Engineer: An isoleucine set among the acidic residues of a helix marks this site on a Pseudomonadota phage tail assembly chaperone (E, or 41 or 14). The binder is a nanobody, numbered sequentially rather than by antibody convention.

The target, possibly one domain: MADEAETTSNPKIRTVPLDTPIIRGETKIESIQLRKPGGGELRGISLVQLGQLQADALHTLIPRISIPPLTKPEAMALEADDLLACGIEIGDFLLQNRRRTAAPEQ

The starting binder: QVQLQESGGGLVQAGGSLRLSCAASGSFSNIIAMGWYRQAPGKQRELVAAITSYGTTIYANSVKGRFTISRDNAANTVYLQMNSLKPEDTAVYYCNVYDRVTDDYLEQYWGQGTQVTVSS

Here is the predicted structure of the unmutated complex.
């Protein structure tokens, strides 16, 4: 039981340092973590739009998989560079099986 | 230790063209995306265009059809061809690079910016 939980959680988390921190009252969130989405968390979201890094899809998914959980307004307020960083990590999760070989040249 | 060197900015009349270049050098682990952002005075920095290592291009709606992003993989250089320039395109343009530093950590690097001024 415990062994299975540890093997599934750690390799599926990515840290996104935020160039523009999220402000919650007096607290600053300077980085977030993103979990690999499960099938239920993808409900209602186009995988094509996610792969194309479309903002609407990202704004919908990020609140479901972020640590700490962002609200929808907070996700929509992410600066463009931080949103793209999140999108890159999400895209990597969705294509993970096909990238078992070395990273693309570059 | 990453350096981004931008070039190609300047003053141009409306309807004209400019080509921006950004060369990335130094110690990169794995560059997985490169792009251009711009910031006009008093406005938020906005995405102009980005290109990923697997070929996806992203453009702001305001520049689609006028701007083209491209990448020279061998030179770690990204270009922005800007045609049919409008006064609204006046801004400082920043090059940005996303580097996969570790399996679970993605880092951003920024250039110093290059001024683009479009006169009417």
């Amino acid at each position: 039981m415990a062994d299975e939980a540890e093997t599934t959680s750690n390799p599926k988390i990515r840290t996104v340092p935020l160039d523009t921190p999220i402000i919650r009252g007096e607290t600053k969130i300077e980085s977030i973590q993103l979990r690999k989405p499960g099938g239920g968390e993808l409900r209602g979201i186009s995988l094509v739009q996610l792969g194309q890094l479309q903002a609407d899809a990202l704004h919908t998914l990020i609140p479901r998989i972020s640590i700490p959980p962002l609200t929808k307004p907070e996700a929509m307020a992410l600066e463009a560079d931080d949103l793209l960083a999140c999108g890159i990590e999400i895209g990597d999760f969705l294509l993970q099986n096909r990238r078992r070989t070395a990273a693309p040249e570059q | 230790q990453v350096q981004l060197q931008e070039s190609g900015g300047g003053l141009v009349q409306a309807g004209g063209s400019l080509r921006l270049s950004c060369a990335a050098s130094g110690s990169f682990s794995n560059i997985i995306a490169m792009g251009w952002y711009r910031q006009a005075p008093g406005k938020q920095r906005e995405l102009v265009a980005a290109i990923t290592s697997y070929g996806t291009t992203i453009y702001a709606n305001s520049v689609k059809g006028r701007f083209t992003i491209s990448r020279d993989n061998a030179a770690n250089t990204v270009y922005l061809q800007m045609n049919s320039l409008k006064p609204e395109d006046t801004a400082v343009y920043y090059c940005n690079v996303y580097d996969r530093v570790t399996d679970d950590y993605l880092e951003q690097y920024w250039g110093q910016g290059t001024q683009v001024t479009v006169s009417s």

Analyst: Every structure and outcome here comes from calculation, not experiment.

Engineer: Binder L106, in CDR3, rests against target A85, I88 and E89. What does L to D at position 106 do?

Analyst: The predicted effect is strongly negative, and no reliable pose emerges. Aspartate probably sacrifices hydrophobic packing while bringing negative charge near target E89.

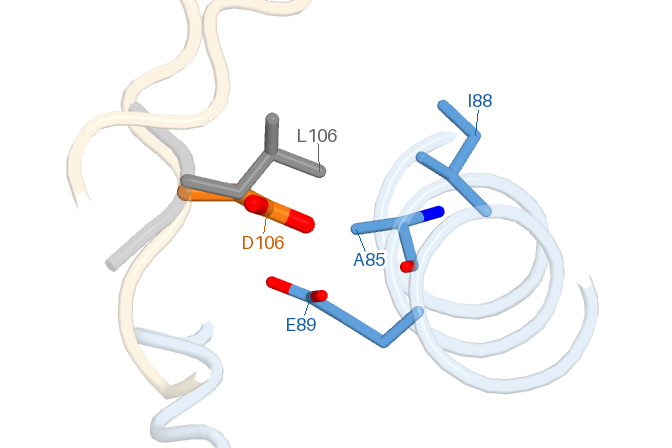
L to D at position 106 is overlaid on the earlier pose, old side chain gray, new orange, and target A85, I88 and E89 blue. In every panel, a dashed line is a polar contact in that particular model; some don't hold up in repeat predictions, and the text doesn't count them.

Engineer: What about D to T at position 104 with E to V at position 107? The aspartate touches target R14 and pairs backbones with T15; the glutamate grazes target P17.

Analyst: This is expected to enhance affinity and becomes the running best. The contacts persist, so shedding negative charge near an acidic site may be what helps.

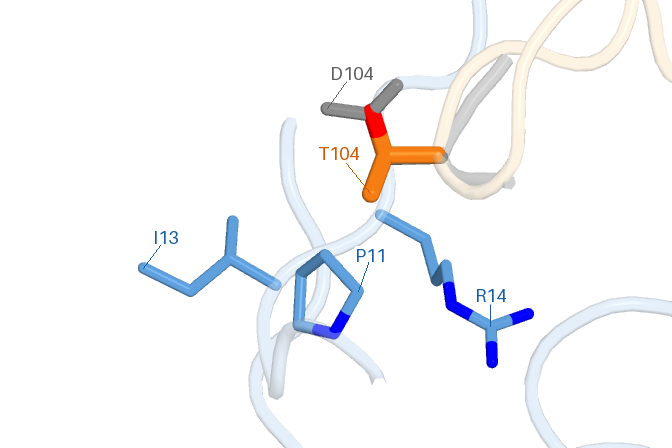
D to T at position 104 appears with target P11, I13 and R14.

Engineer: Take Y to Q at position 54, against target L95, and Y to W at position 105, against target T15 and P17.

Analyst: The calculation disfavors them. Both keep their partners, but hydrogen bonds from binder L106 to target T15 and binder Q108 to target D81 disappear, suggesting a disturbed CDR3.

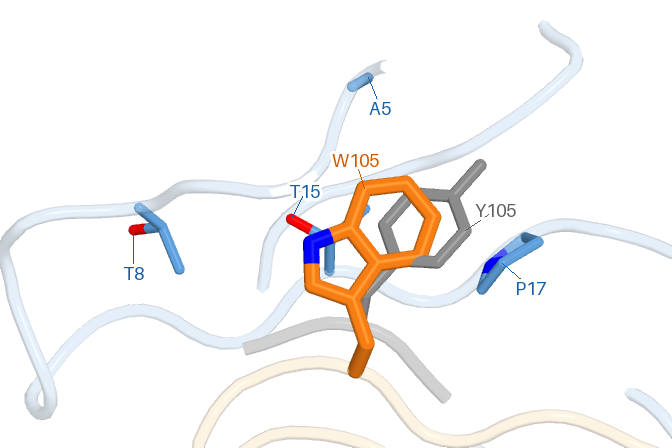
Y to W at position 105 appears with target T15 and P17.

Engineer: Consider I to V at position 32, A to Y at 50, Y to L at 105 and L to F at 106. Respectively, the originals touch target I88; L84, faintly; T15 and P17; and T15, A85, I88 and E89.

Analyst: That variant is strongly disfavored, with no dependable pose. The added rings may crowd the helix, though no change is isolated.

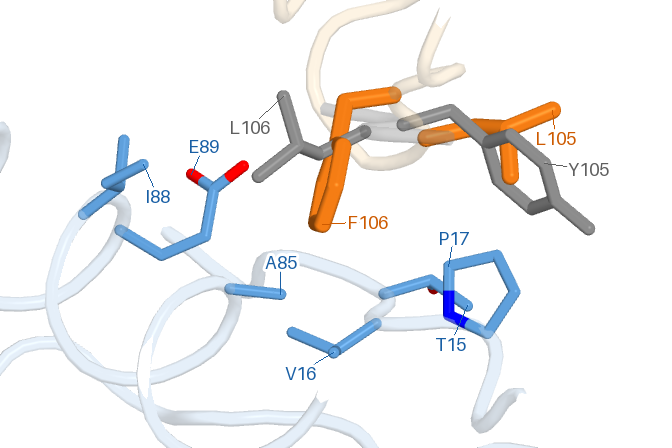
L to F at position 106 and Y to L at 105 appear with target T15, P17 and I88.

Engineer: Suppose I to Q at position 32 and Y to R at 98 accompany reversions, T to D at 104 and V to E at 107. Binder Y98 hydrogen-bonds to target D81's backbone and lies against L84, A85 and I88. The others meet target I88, R14 and T15, and marginally P17.

Analyst: The predicted effect is negative. The pose shifts, binder R98 only skims the helix, and position 104 loses its backbone pairing. Arginine probably replaces the ring's packing poorly.

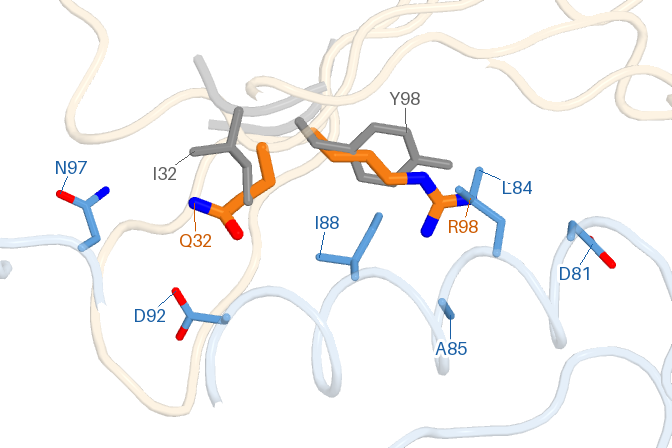
Y to R at position 98 and I to Q at 32 appear near target L84 and I88, with the old binder superimposed.

Engineer: And T to L at position 56, which brushes target G51 and Q52, with Y to E at 98, on the target's D81 to I88 stretch?

Analyst: They are expected to reduce affinity. The binder docks differently, its L56 on target P73, E74 and A77, its E98 on target T71 and K72. The acidic helix may repel glutamate.

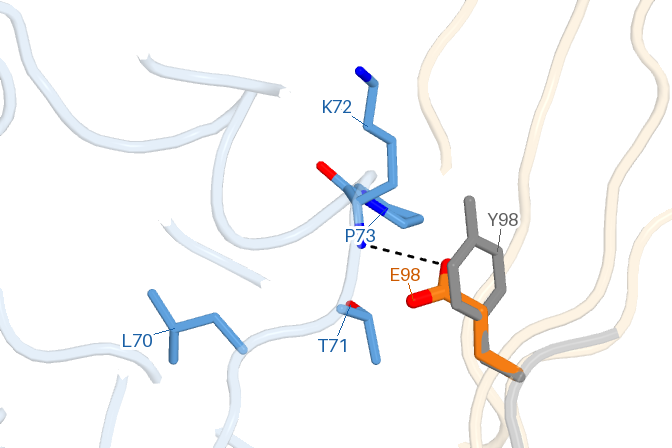
Y to E at position 98 appears near target T71 and K72, with the old binder superimposed.

Engineer: How about Y to S at position 98, R to D at 100, L to F at 106 and V to A at 107? Binder R100 forms a salt bridge with target E89, though near positive R14. The others meet the target helix or the strand carrying T15 and P17.

Analyst: The predicted effect is large and negative, without a credible pose. Lost ring packing and an acid facing target E89 could both contribute.

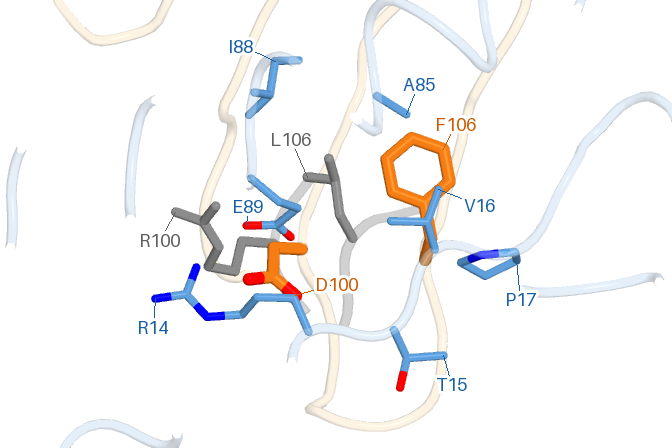
L to F at position 106 and R to D at 100 are overlaid on the earlier pose near target R14, I88 and E89.

Engineer: What of T to N at position 52, lightly touching target L53, and T to Y at 104, beside target R14 and T15?

Analyst: The calculation strongly disfavors them and cannot place the binder confidently. Tyrosine may be too bulky where the backbones pair, but either change could be responsible.

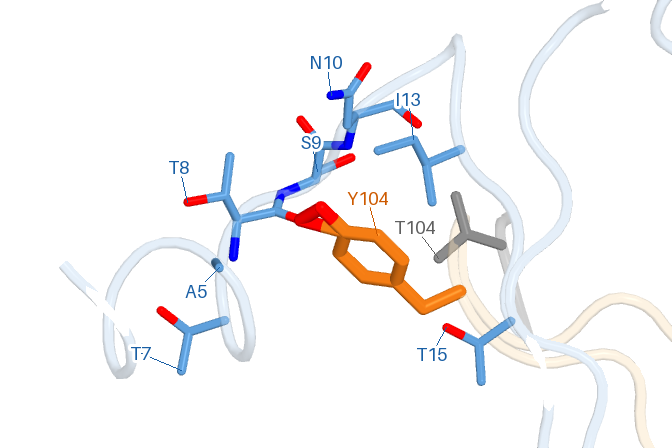
T to Y at position 104 appears with target N10, I13 and T15.

Engineer: Take I to M at position 32, on target I88, and D to P at 103, grazing target R14.

Analyst: The predicted effect is positive, giving a new running best. Their contacts are unchanged and don't explain it; proline might stiffen the loop while removing another acid.

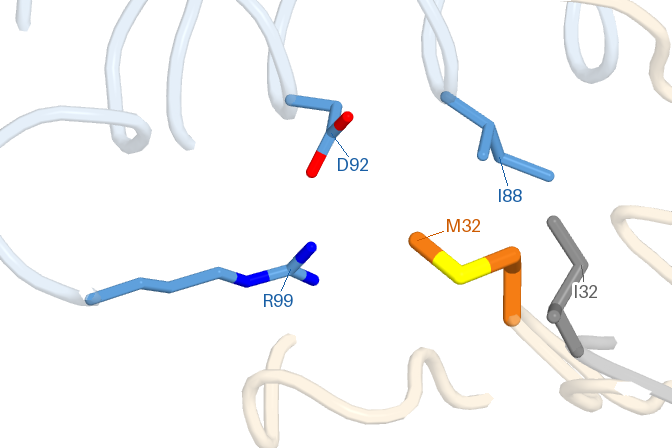
I to M at position 32 appears with target I88, D92 and R99.

Engineer: Binder Y54 now touches target G91, D92 and L95, hydrogen-bonding to D92. What follows Y to F at position 54, plus Y to N at 98 on the helix?

Analyst: Affinity is expected to fall sharply. In a different pose, binder F54 meets target L47, L50, L94 and L95, while binder N98 retains only target I88. Losing both tyrosines' hydrogen bonds plausibly unseats the binder.

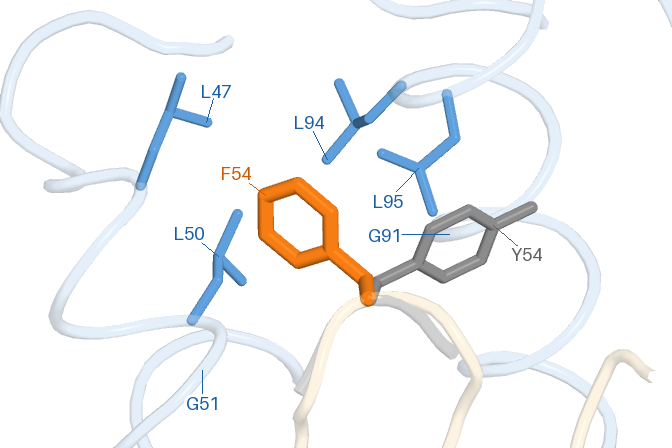
Y to F at position 54 appears near target L47, L50, L94 and L95, with the old binder superimposed.

Engineer: And Y to Q at position 105, on target T15 and P17, with L to F at 106, on target A85, I88 and E89?

Analyst: The predicted effect is strongly negative. Binder Q105 has no lasting contact, F106 moves to target P17, and binder Q108 loses its hydrogen bonds to target D81 and D82. Phenylalanine may not fit leucine's space.

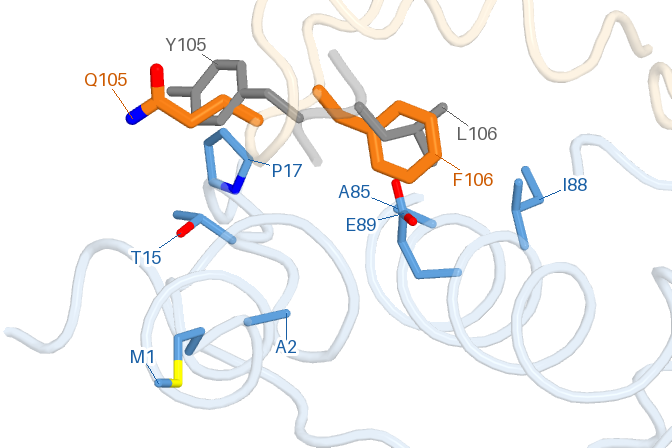
L to F at position 106 and Y to Q at 105 appear with target T15, P17 and I88.

Engineer: What about A to V at position 50, just reaching target L84, and L to V at 106, on that same helix?

Analyst: The calculation disfavors the pair. Binder V50 settles against target L84, but binder V106 only brushes target T15, P17 and E89. Valine seems too short there.

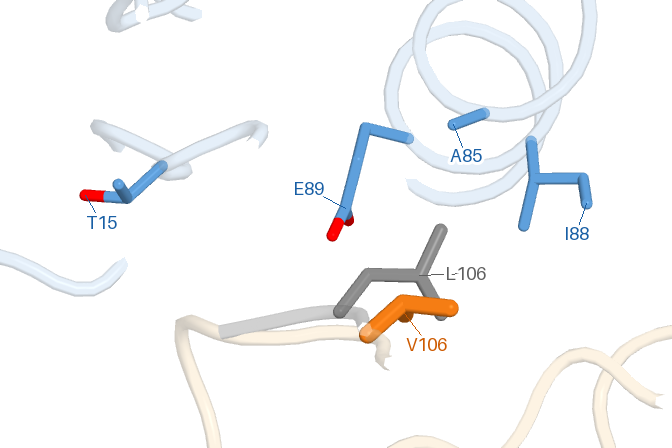
L to V at position 106 appears with target T15, A85, I88 and E89.

Engineer: Consider Y to R at position 98, Y to L at 105, L to Q at 106 and Q to Y at 108. The first three cover the target helix and strand; binder Q108 hydrogen-bonds to target D81 and D82.

Analyst: This is expected to reduce affinity greatly. No trustworthy pose remains, perhaps because packing and hydrogen bonding suffer together.

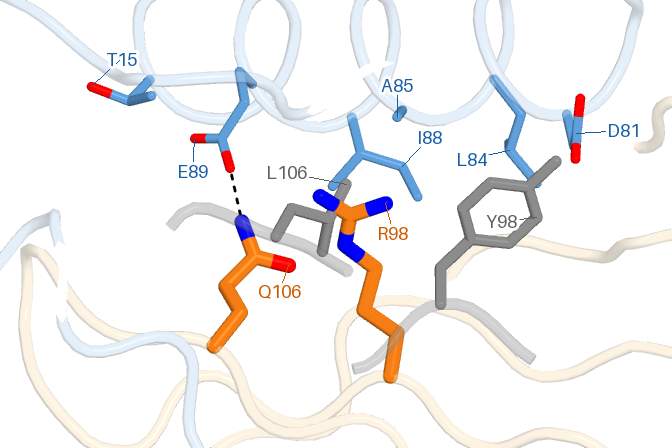
Y to R at position 98 and L to Q at 106 appear with target D81, A85 and I88.

Engineer: What does Y to W at position 98 do alone, where tyrosine meets target D81, L84, A85 and I88?

Analyst: It is strongly disfavored by the calculation. Tryptophan keeps target A85 and I88 but loses L84 and the D81 hydrogen bond. Binder L106 and Q108 also lose contacts, so tyrosine's size and hydroxyl probably both matter.

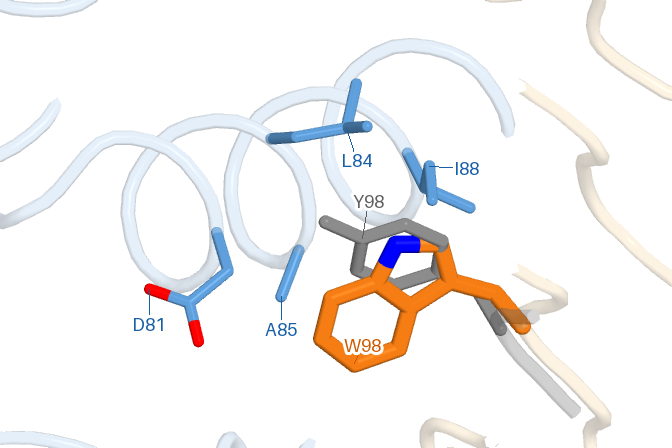
Y to W at position 98 appears with target D81, L84, A85 and I88.

Engineer: And T to V at position 56, now against target Q52?

Analyst: The predicted effect is about neutral, so the running best stands. Similarly shaped valine keeps that contact, suggesting the hydroxyl is dispensable. Binder T104 leaves target R14.

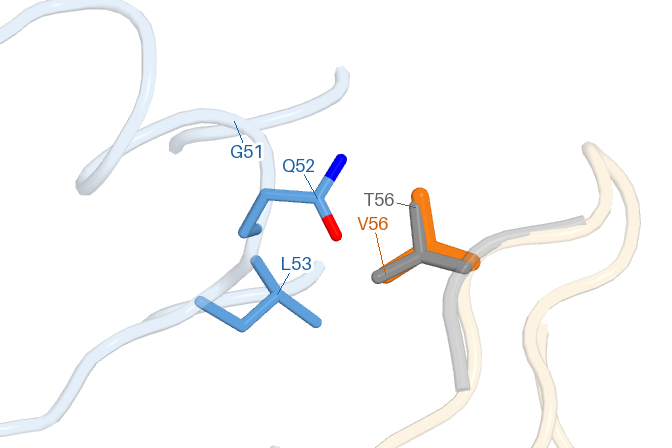
T to V at position 56 appears with target G51, Q52 and L53.

Engineer: Suppose T to V at position 56 joins I to V at 58, on target L53, plus N to S at 30 and V to I at 101, both without lasting contacts.

Analyst: The calculation favors this variant, making it the running best. Binder V56 touches target Q52 and now L53, which binder V58 also meets, while binder T104 again leaves target R14. The valines may fit better together, but no change earns individual credit.

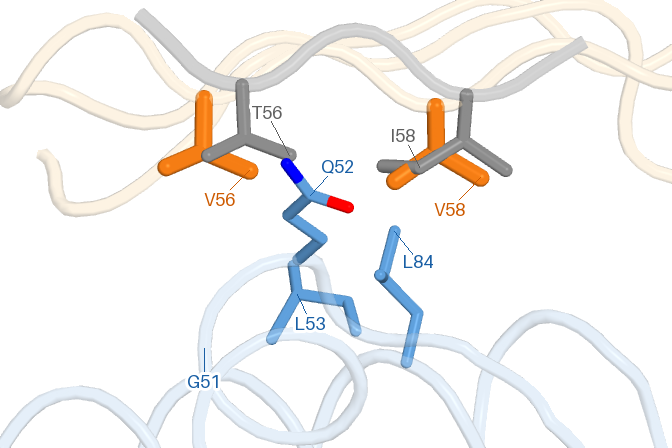
T to V at position 56 and I to V at 58 appear with target Q52 and L53.

Engineer: What about S to F at position 29, which has no consistent target contact?

Analyst: It is expected to enhance affinity and is kept. Phenylalanine makes no stable contact either, so the effect is presumably indirect. Binder Y54 gains a hydrogen bond to target I88's backbone and contacts with G91 and D92, while binder M32 leaves target I88.

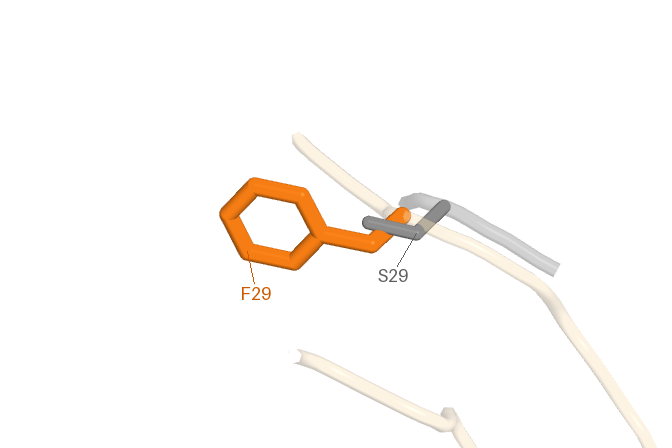
S to F at position 29 appears with no target residue close enough to draw.

Engineer: Which design is best overall?

Analyst: That variant, strongly favored over the start, with a confidently predicted interface: QVQLQESGGGLVQAGGSLRLSCAASGSFFSIMAMGWYRQAPGKQRELVAAITSYGVTVYANSVKGRFTISRDNAANTVYLQMNSLKPEDTAVYYCNVYDRITPTYLVQYWGQGTQVTVSS

It carries F29, S30, M32, V56, V58, I101, P103, T104 and V107.

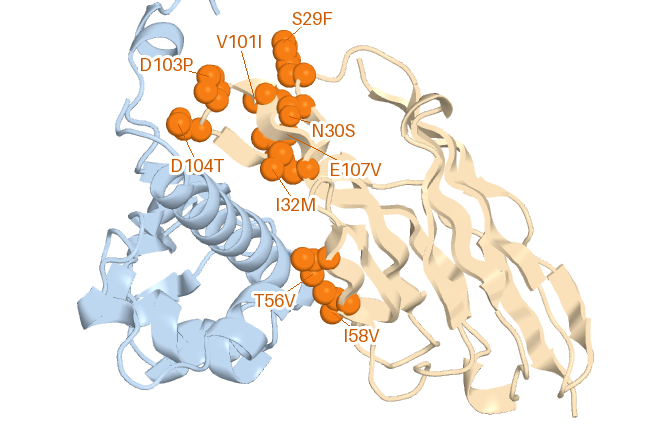
The whole complex shows the target pale blue, the binder pale orange and the changed side chains as orange spheres.

Engineer: What does this target want from a binder?

Analyst: The predictions favor tyrosine at binder position 98 and leucine at 106, fitted around target A85 and I88; changes made alone support both. Polar contacts surround that core: binder Y54 and R100 with target D92, binder R100 with target E89, and binder Q108 with target D81 and D82.

The favored design also pairs the backbones of binder T104 and L106 with target T15, lays binder Y105 against target P17, and sets small hydrophobic residues at 56 and 58 on target L53. Binder F29 appears to help indirectly, and fewer CDR3 acids may help too.

The predictions argue against tryptophan at 98 and aspartate at 106. Less certainly, since they come only in combinations, they disfavor the other replacements tried at those positions, replacing binder Y54 or Y105, and adding bulk at 104.